A tryptophan in a loop, just past the end of a helix and followed by a proline and two leucines, was the landmark of this site on a LuxR family transcriptional regulator from Betaproteobacteria. The binder was a nanobody, altered one residue at a time. The structures and effects on binding described here came from a prediction model, so they are presumably sensible estimates, but none was measured.

Target sequence: MTAPLHLLIVDDHPVVRVGMAQLLRTQREGCEVSEADSLPAAQALLARRPDVALVVLDVHLPGLAPLQALQQLRAEWPLLPVLLMSADSDPLLAMRALDEGAAGWLPKSADVGVLFGALELVLAGGCYLPPFLLQRSAELPEEALTQRQAEVLAELVKGRSNKEIARELGMGEPTVKGHLVTIFRILRVRNRAEAALAGQARLASMRF

Starting nanobody: EVQLVESGGGLVQAGGSLRLSCVASGITLSDHAHAWYRQPPGNERDWVATIVNGLTYYADSVKGRFTVSRDNAKNTLYLQMNSLEPEDTATYYCWDYYYNIWGQGTLVTVSS

Co-folded model of the target and the binder:
Amino acid sequence: MTAPLHLLIVDDHPVVRVGMAQLLRTQREGCEVSEADSLPAAQALLARRPDVALVVLDVHLPGLAPLQALQQLRAEWPLLPVLLMSADSDPLLAMRALDEGAAGWLPKSADVGVLFGALELVLAGGCYLPPFLLQRSAELPEEALTQRQAEVLAELVKGRSNKEIARELGMGEPTVKGHLVTIFRILRVRNRAEAALAGQARLASMRF
Amino acid sequence: EVQLVESGGGLVQAGGSLRLSCVASGITLSDHAHAWYRQPPGNERDWVATIVNGLTYYADSVKGRFTVSRDNAKNTLYLQMNSLEPEDTATYYCWDYYYNIWGQGTLVTVSS
Repeated sequence: MTAPLHLLIVDDHPVVRVGMAQLLRTQREGCEVSEADSLPAAQALLARRPDVALVVLDVHLPGLAPLQALQQLRAEWPLLPVLLMSADSDPLLAMRALDEGAAGWLPKSADVGVLFGALELVLAGGCYLPPFLLQRSAELPEEALTQRQAEVLAELVKGRSNKEIARELGMGEPTVKGHLVTIFRILRVRNRAEAALAGQARLASMRF
Repeated sequence: EVQLVESGGGLVQAGGSLRLSCVASGITLSDHAHAWYRQPPGNERDWVATIVNGLTYYADSVKGRFTVSRDNAKNTLYLQMNSLEPEDTATYYCWDYYYNIWGQGTLVTVSS
């Protein structure tokens, strides 16, 4: 009765994309794997197949800034977890990706066990962090919210949408999204519900 | 309560046109994915069209004949169906991806 697990792999490099798709199909029972070589192809597939449970997305797609594809998919398909893959081990970019709502970051050099472990964690609702981010995150000093970020957080705690926050504070929606990415990172939360809870405590301690 | 309500279905002769409406209440339609599906009598529900972030996508069987659109001011999703064929006979449902909710459907019958 339950539909098979459906994964989408988005990578413009055909050897990587086809190889990973075959690996997933052969090593994971009941797994349907779709492939796209571009963001537009991925968007077209998602439009007809919203049963896709997870996207494995190459960070670097031709003609796109890093994280641009992530940003668009997150806006268009907010319930869809996106696991990023990269040959690049830039910790700042990886941290930004997680702040922007990626379900995880995986090096393309990761072995098969790590890949399947990350997939299972993300499918269970978790977030996969590579070891270099876990060590770095634990060592970072607690970062204070700016006054503008505190104002955005206060509106989020009231249950307002990004559009409503933008209107209340006289800023564009993209600016609100940018603030929320940083706020989630500072609060070390994964979603709006967690941010609302953590934000109540954080704003009370700031005594604005 | 959050709901989607379809209307505009009915009986039409082959070659005719219909415009379906889906009015959202309790939610605001936005740039997230919204779609039309159809369930022909005795068959599975099939994808028809999706609108997301201003972009539109269509099943091959309806491409060129159907147009999906959204009116944010009226909080309404539309499906304009032209050049209707008997195989378009189905109950048509609108769907919101973000809340994962369906309307109750509107029956379209295309006679030959």

Residues are numbered sequentially along each chain, without an antibody numbering scheme. On the target, helical Ala75 and Glu76 led into the loop of Trp77, Pro78, Leu79 and Leu80. Another helix presented Gln43, Ala44, Ala47 and Arg48, with Pro50 just beyond. The nanobody met this surface with all three CDR loops and its framework residue Trp47. Each mutant was compared with its parent, the best design up to that point.

The first mutant was Ala33Pro, in CDR1. The alanine lay against the target's Trp77 and shared a backbone-to-backbone hydrogen bond with Glu76. The change was computed to be unfavorable. Proline still touched Trp77, but the bond disappeared, probably because proline has no amide hydrogen to donate. Elsewhere, the binder's Tyr97 gained a hydrogen bond to the Leu79 backbone, and its Tyr98 left Pro78. Alanine was retained.

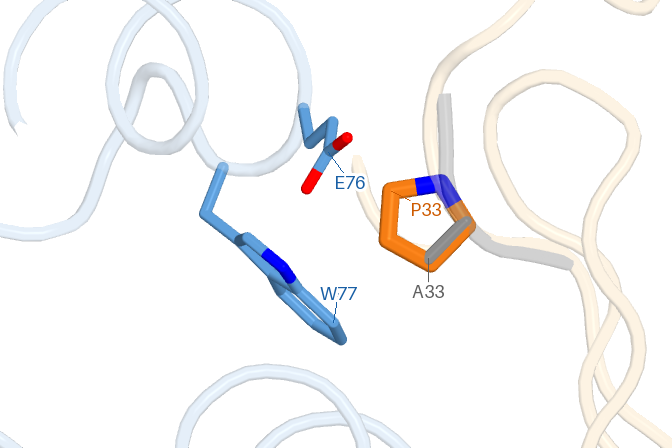
Ala33Pro beside the target's Glu76 and Trp77, with the parent overlaid on the new pose and, as in all close-ups, the old side chain gray, the new one orange and target residues blue. In every panel, a dashed line is a polar contact in that particular model; the text goes by what most predictions agree on, which may be fewer bonds.

In CDR2, Val52Ser replaced a valine that rested against the target's Glu76. The predicted effect was positive, and the mutant became the parent. Serine kept the same contact. A small hydroxyl group is plausibly a better neighbor for a carboxylate than valine's methyl groups, and later models did show a hydrogen bond between the two residues.

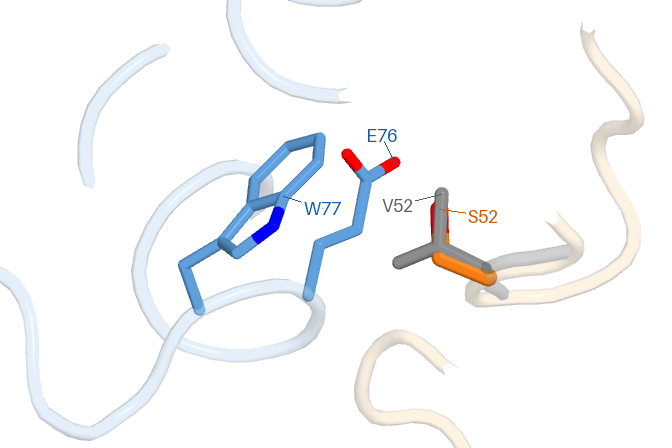
Val52Ser near the target's Glu76 and Trp77, with the parent overlaid on the new pose.

Tyr98Leu altered a CDR3 residue that, in this parent, touched the target's Pro78 and Leu79. The mutant came out ahead in the prediction and was carried forward. Leucine touched the same residues, so the contacts alone did not explain the gain, although an aliphatic side chain is a reasonable match for such nonpolar partners.

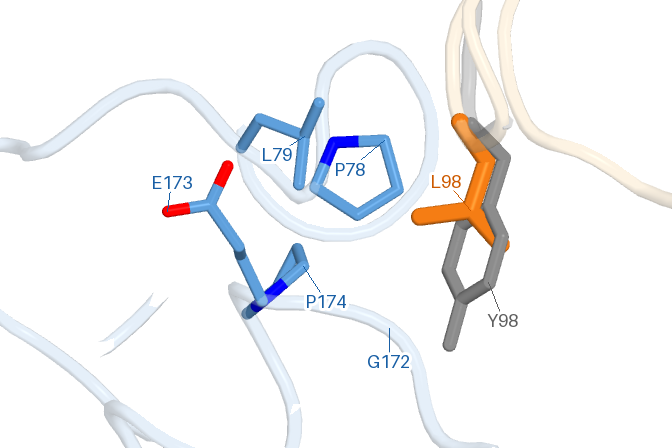
Tyr98Leu with the target's Pro78, Leu79, Gly172, Glu173 and Pro174.

Ala33Pro was then made in the parent carrying Ser52 and Leu98, where the alanine still contacted the target's Trp77 and bonded to the Glu76 backbone. It was predicted to be very harmful. Proline touched both residues without forming the bond. The binder's Ser52 also lost its contact and hydrogen bond with Glu76, and Leu98 left Pro78, suggesting that the disturbance spread beyond CDR1.

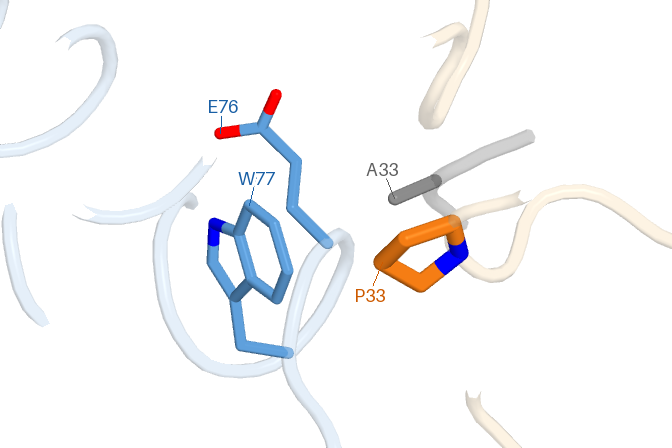
Ala33Pro with the target's Glu76 and Trp77.

Tyr57Val changed the CDR2 tyrosine that lay across Gln43, Ala44 and Ala47 of the target. This mutant was far inferior by the score, and the model could not place it on the target with confidence. Alanines leave a fairly flat face on a helix, which a broad ring probably covers better than a short, branched side chain.

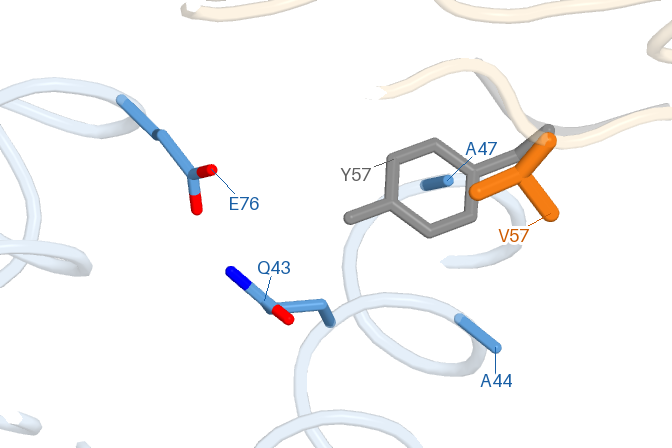
Tyr57Val with the target's Gln43, Ala44, Ala47 and Glu76.

Tyr57Gly removed the side chain from that same helical patch altogether. The predicted effect was strongly negative, again with no dependable binding geometry. Had valine merely been an awkward fit, glycine might have relieved the strain, so the result suggested that the ring itself contributed.

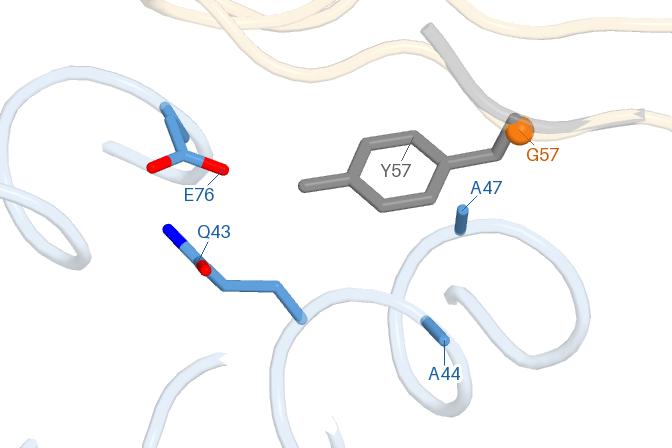
Tyr57Gly overlaid on the parent's pose, with the target's Gln43, Ala44, Ala47 and Glu76.

Tyr57Thr offered the same target residues a hydroxyl group on a short side chain. It came out far behind in the prediction. Threonine touched Ala44 and Ala47 but no longer Gln43. A hydroxyl apparently could not substitute for the reach and surface of tyrosine, which stayed in place.

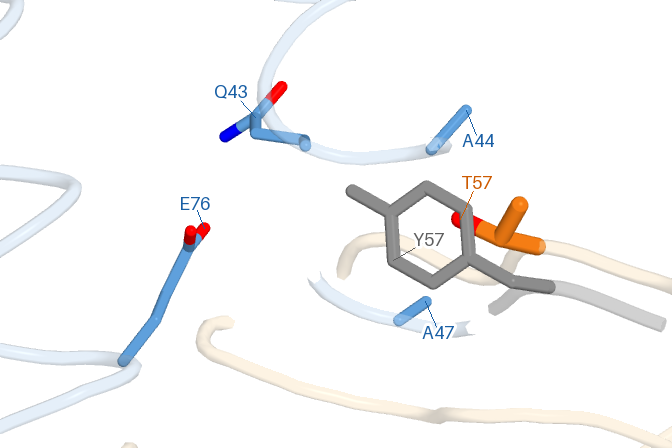
Tyr57Thr with the target's Gln43, Ala44, Ala47 and Glu76.

Back in CDR1, His32Phe replaced a histidine that leaned on the target's Pro78 and, in this parent, made a backbone-to-backbone hydrogen bond with Ala75. The change was computed to be highly unfavorable. Phenylalanine kept the proline contact but not the bond. The binder's Leu98 also left Pro78, while Tyr57 gained a hydrogen bond to Glu76. Aromatic rings often stack well on proline, but a wholly nonpolar ring seemed insufficient here.

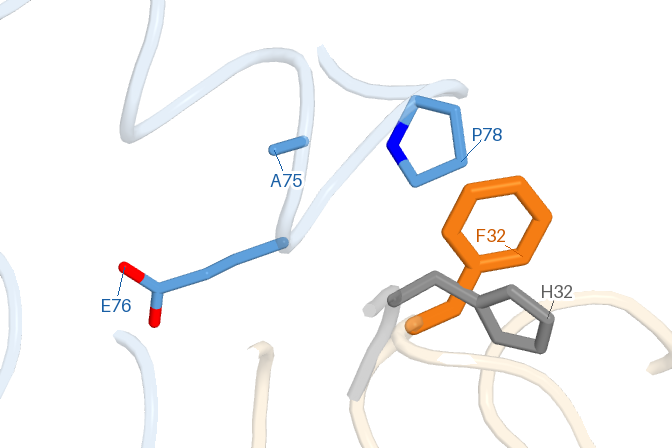
His32Phe with the target's Ala75, Glu76 and Pro78.

His32Tyr started from the same histidine, with its Pro78 contact and Ala75 bond. The mutant was superior by the score and became the parent. Tyrosine stayed on Pro78, while in CDR3 Trp95 gained contact with the target's Trp77 and Tyr97 gained a hydrogen bond to the Leu79 backbone. The Ala75 bond vanished here too, so its loss was unlikely to explain the phenylalanine result. The two mutants differed only by a hydroxyl, which implied a preference for a ring bearing a polar group, although no target partner for that hydroxyl was evident.

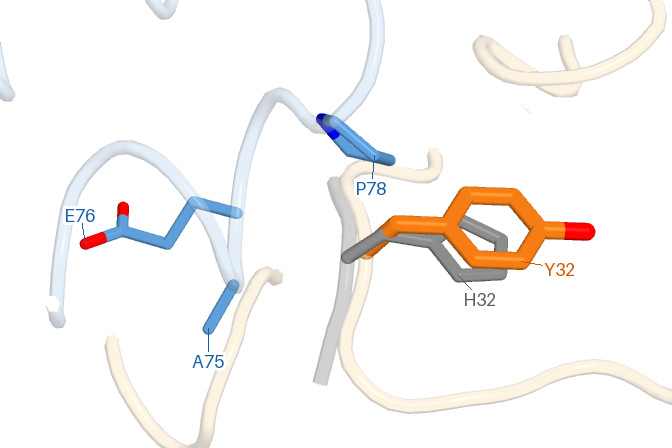
His32Tyr with the target's Ala75, Glu76 and Pro78.

Ala33Pro was next placed beside the new Tyr32, replacing an alanine that still touched the target's Trp77 and bonded to Glu76. The predicted effect was markedly negative. Proline contacted both residues, but the backbone bond was gone, Ser52 lost its hold on Glu76, and Trp95 separated from Trp77. The backbone bond had now been lost in every background, making it the likeliest common cause.

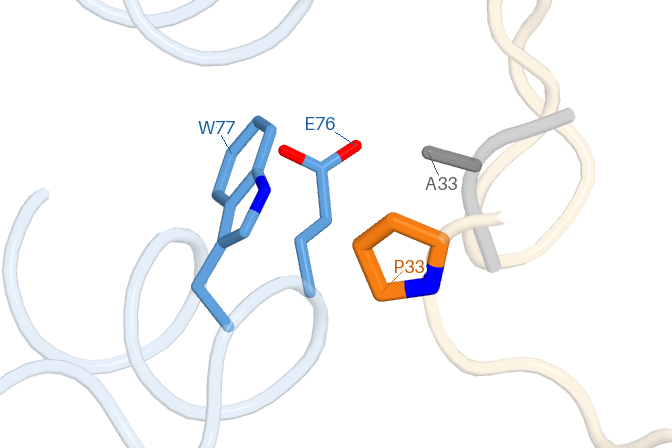
Ala33Pro in the Tyr32 background, with the target's Glu76 and Trp77.

Tyr97His changed a CDR3 residue that lay along the target's Trp77, Pro78 and Leu79 and hydrogen-bonded to the backbones of Leu79 and Leu80. The mutant was far inferior by the score. Histidine preserved the packing and the Leu79 bond but lost the bond to Leu80, perhaps because it is shorter. The binder's Trp95 also left Trp77, and a new contact between its Tyr37 and the target's Pro50 did not compensate.

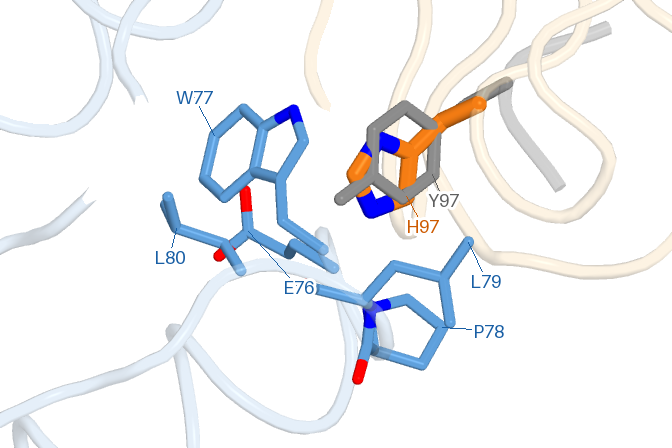
Tyr97His with the target's Glu76, Trp77, Pro78, Leu79 and Leu80.

Thr50Ile altered the CDR2 threonine that touched the target's Ala47 and hydrogen-bonded to its backbone. It was predicted to be severely harmful, and no reliable complex emerged. Isoleucine keeps threonine's branching but trades the hydroxyl for an ethyl group, so it may have both removed the bond and crowded the helix.

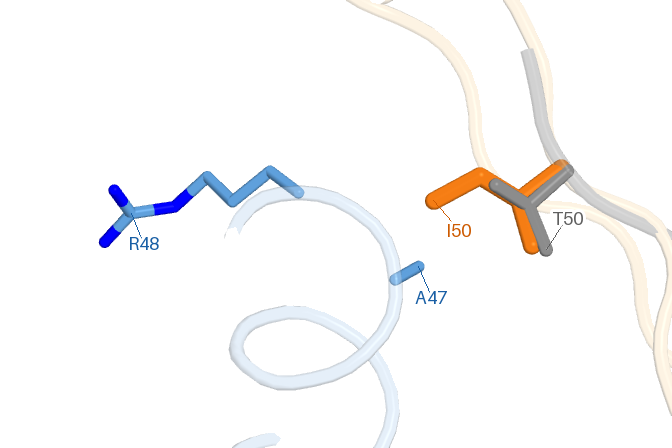
Thr50Ile overlaid on the parent's pose, with the target's Ala47 and Arg48.

Tyr32Asn put a small amide in place of the ring resting on the target's Pro78. This mutant fell far behind in the prediction. Asparagine still reached the proline, but the binder's Trp95 lost contact with Trp77. Polarity without a ring was apparently not enough.

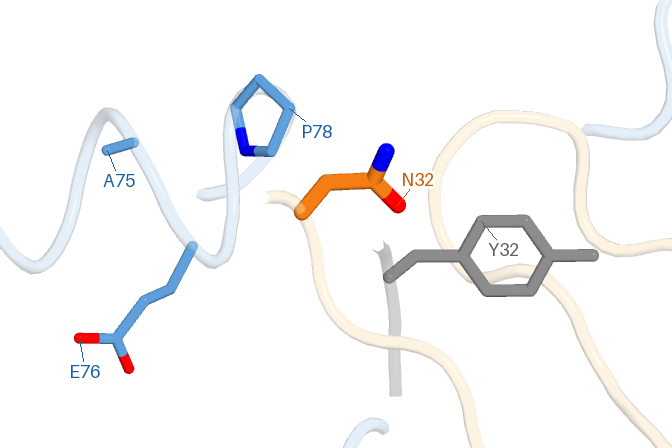
Tyr32Asn with the target's Ala75, Glu76 and Pro78.

Tyr97Val returned to the tyrosine that lined the target's Trp77 loop and bonded to Leu79 and Leu80. The change was computed to be strongly unfavorable, leaving the nanobody's placement uncertain. Valine is hydrophobic, but it is probably too short to span the loop, and its side chain cannot form hydrogen bonds.

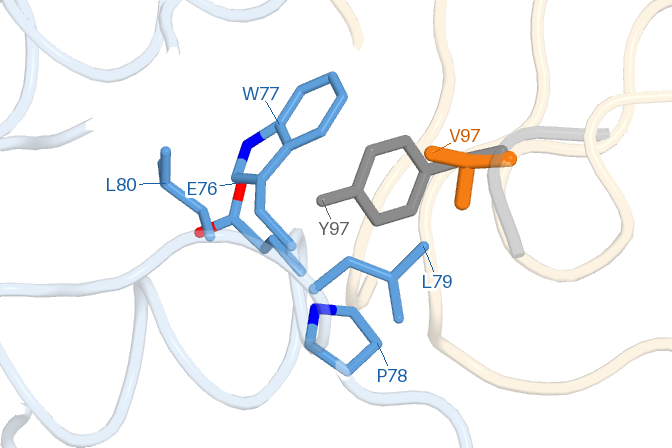
Tyr97Val overlaid on the parent's pose, with the target's Glu76, Trp77, Pro78, Leu79 and Leu80.

Tyr32Leu set an aliphatic side chain where tyrosine met the target's Pro78. The predicted effect was sharply negative, and the model settled on no trustworthy arrangement. Leucine has neither a ring nor a polar group, so the result fitted the inference that this position benefits from both.

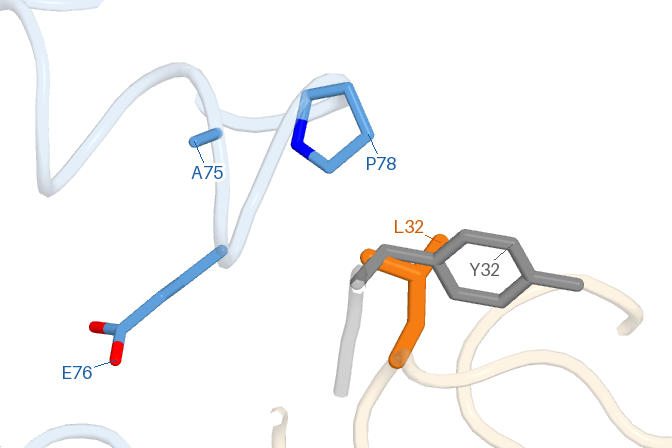
Tyr32Leu with the target's Ala75, Glu76 and Pro78.

Tyr97Thr exchanged the tyrosine spanning the target's loop from Trp77 to Leu80 for a shorter hydroxyl-bearing residue. It was predicted to be very harmful and yielded no convincing docked structure. Histidine had at least held a defined position, whereas valine and threonine had not, suggesting that a ring helped seat the loop and that tyrosine's length completed the fit.

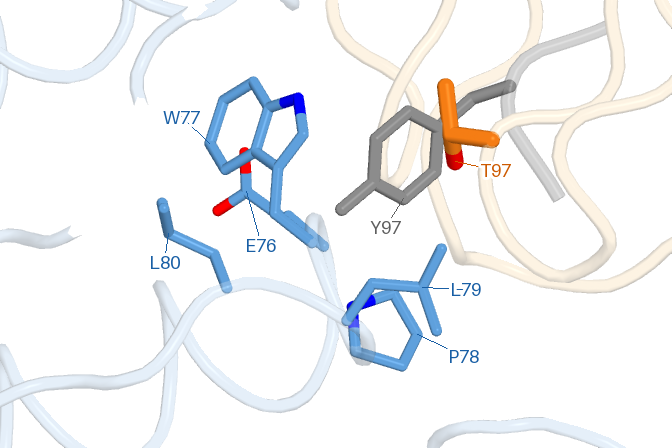
Tyr97Thr overlaid on the parent's pose, with the target's Glu76, Trp77, Pro78, Leu79 and Leu80.

The best design overall was therefore His32Tyr/Val52Ser/Tyr98Leu. It came out far ahead of the starting nanobody in the prediction, and its interface was modelled with confidence.

Final nanobody: EVQLVESGGGLVQAGGSLRLSCVASGITLSDYAHAWYRQPPGNERDWVATISNGLTYYADSVKGRFTVSRDNAKNTLYLQMNSLEPEDTATYYCWDYLYNIWGQGTLVTVSS

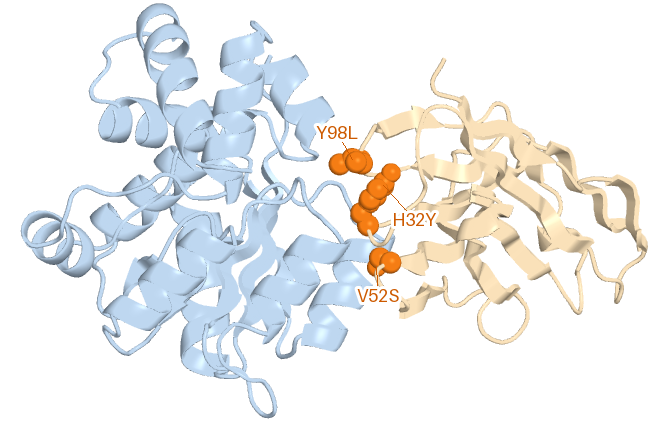
The whole final complex, with the target pale blue, the binder pale orange and the side chains that differ from the start shown as orange spheres.

For this target, the predictions favored tyrosine at three binder positions: 97 along the Trp77 loop and its backbone, 57 across the helix bearing Gln43, Ala44 and Ala47, and 32 against Pro78. They also favored small polar side chains beside polar partners, namely Thr50 at the Ala47 backbone and Ser52 at Glu76, together with Leu98 against Leu79 and Ala33 with its backbone free to bond to Glu76. The binder's Trp47, Asn53 and Trp95 also lay in the interface but were never varied. The changes to avoid, by these predictions, were proline at 33, isoleucine at 50, smaller side chains at 57 or 97, and a residue lacking either the ring or the polar group at 32.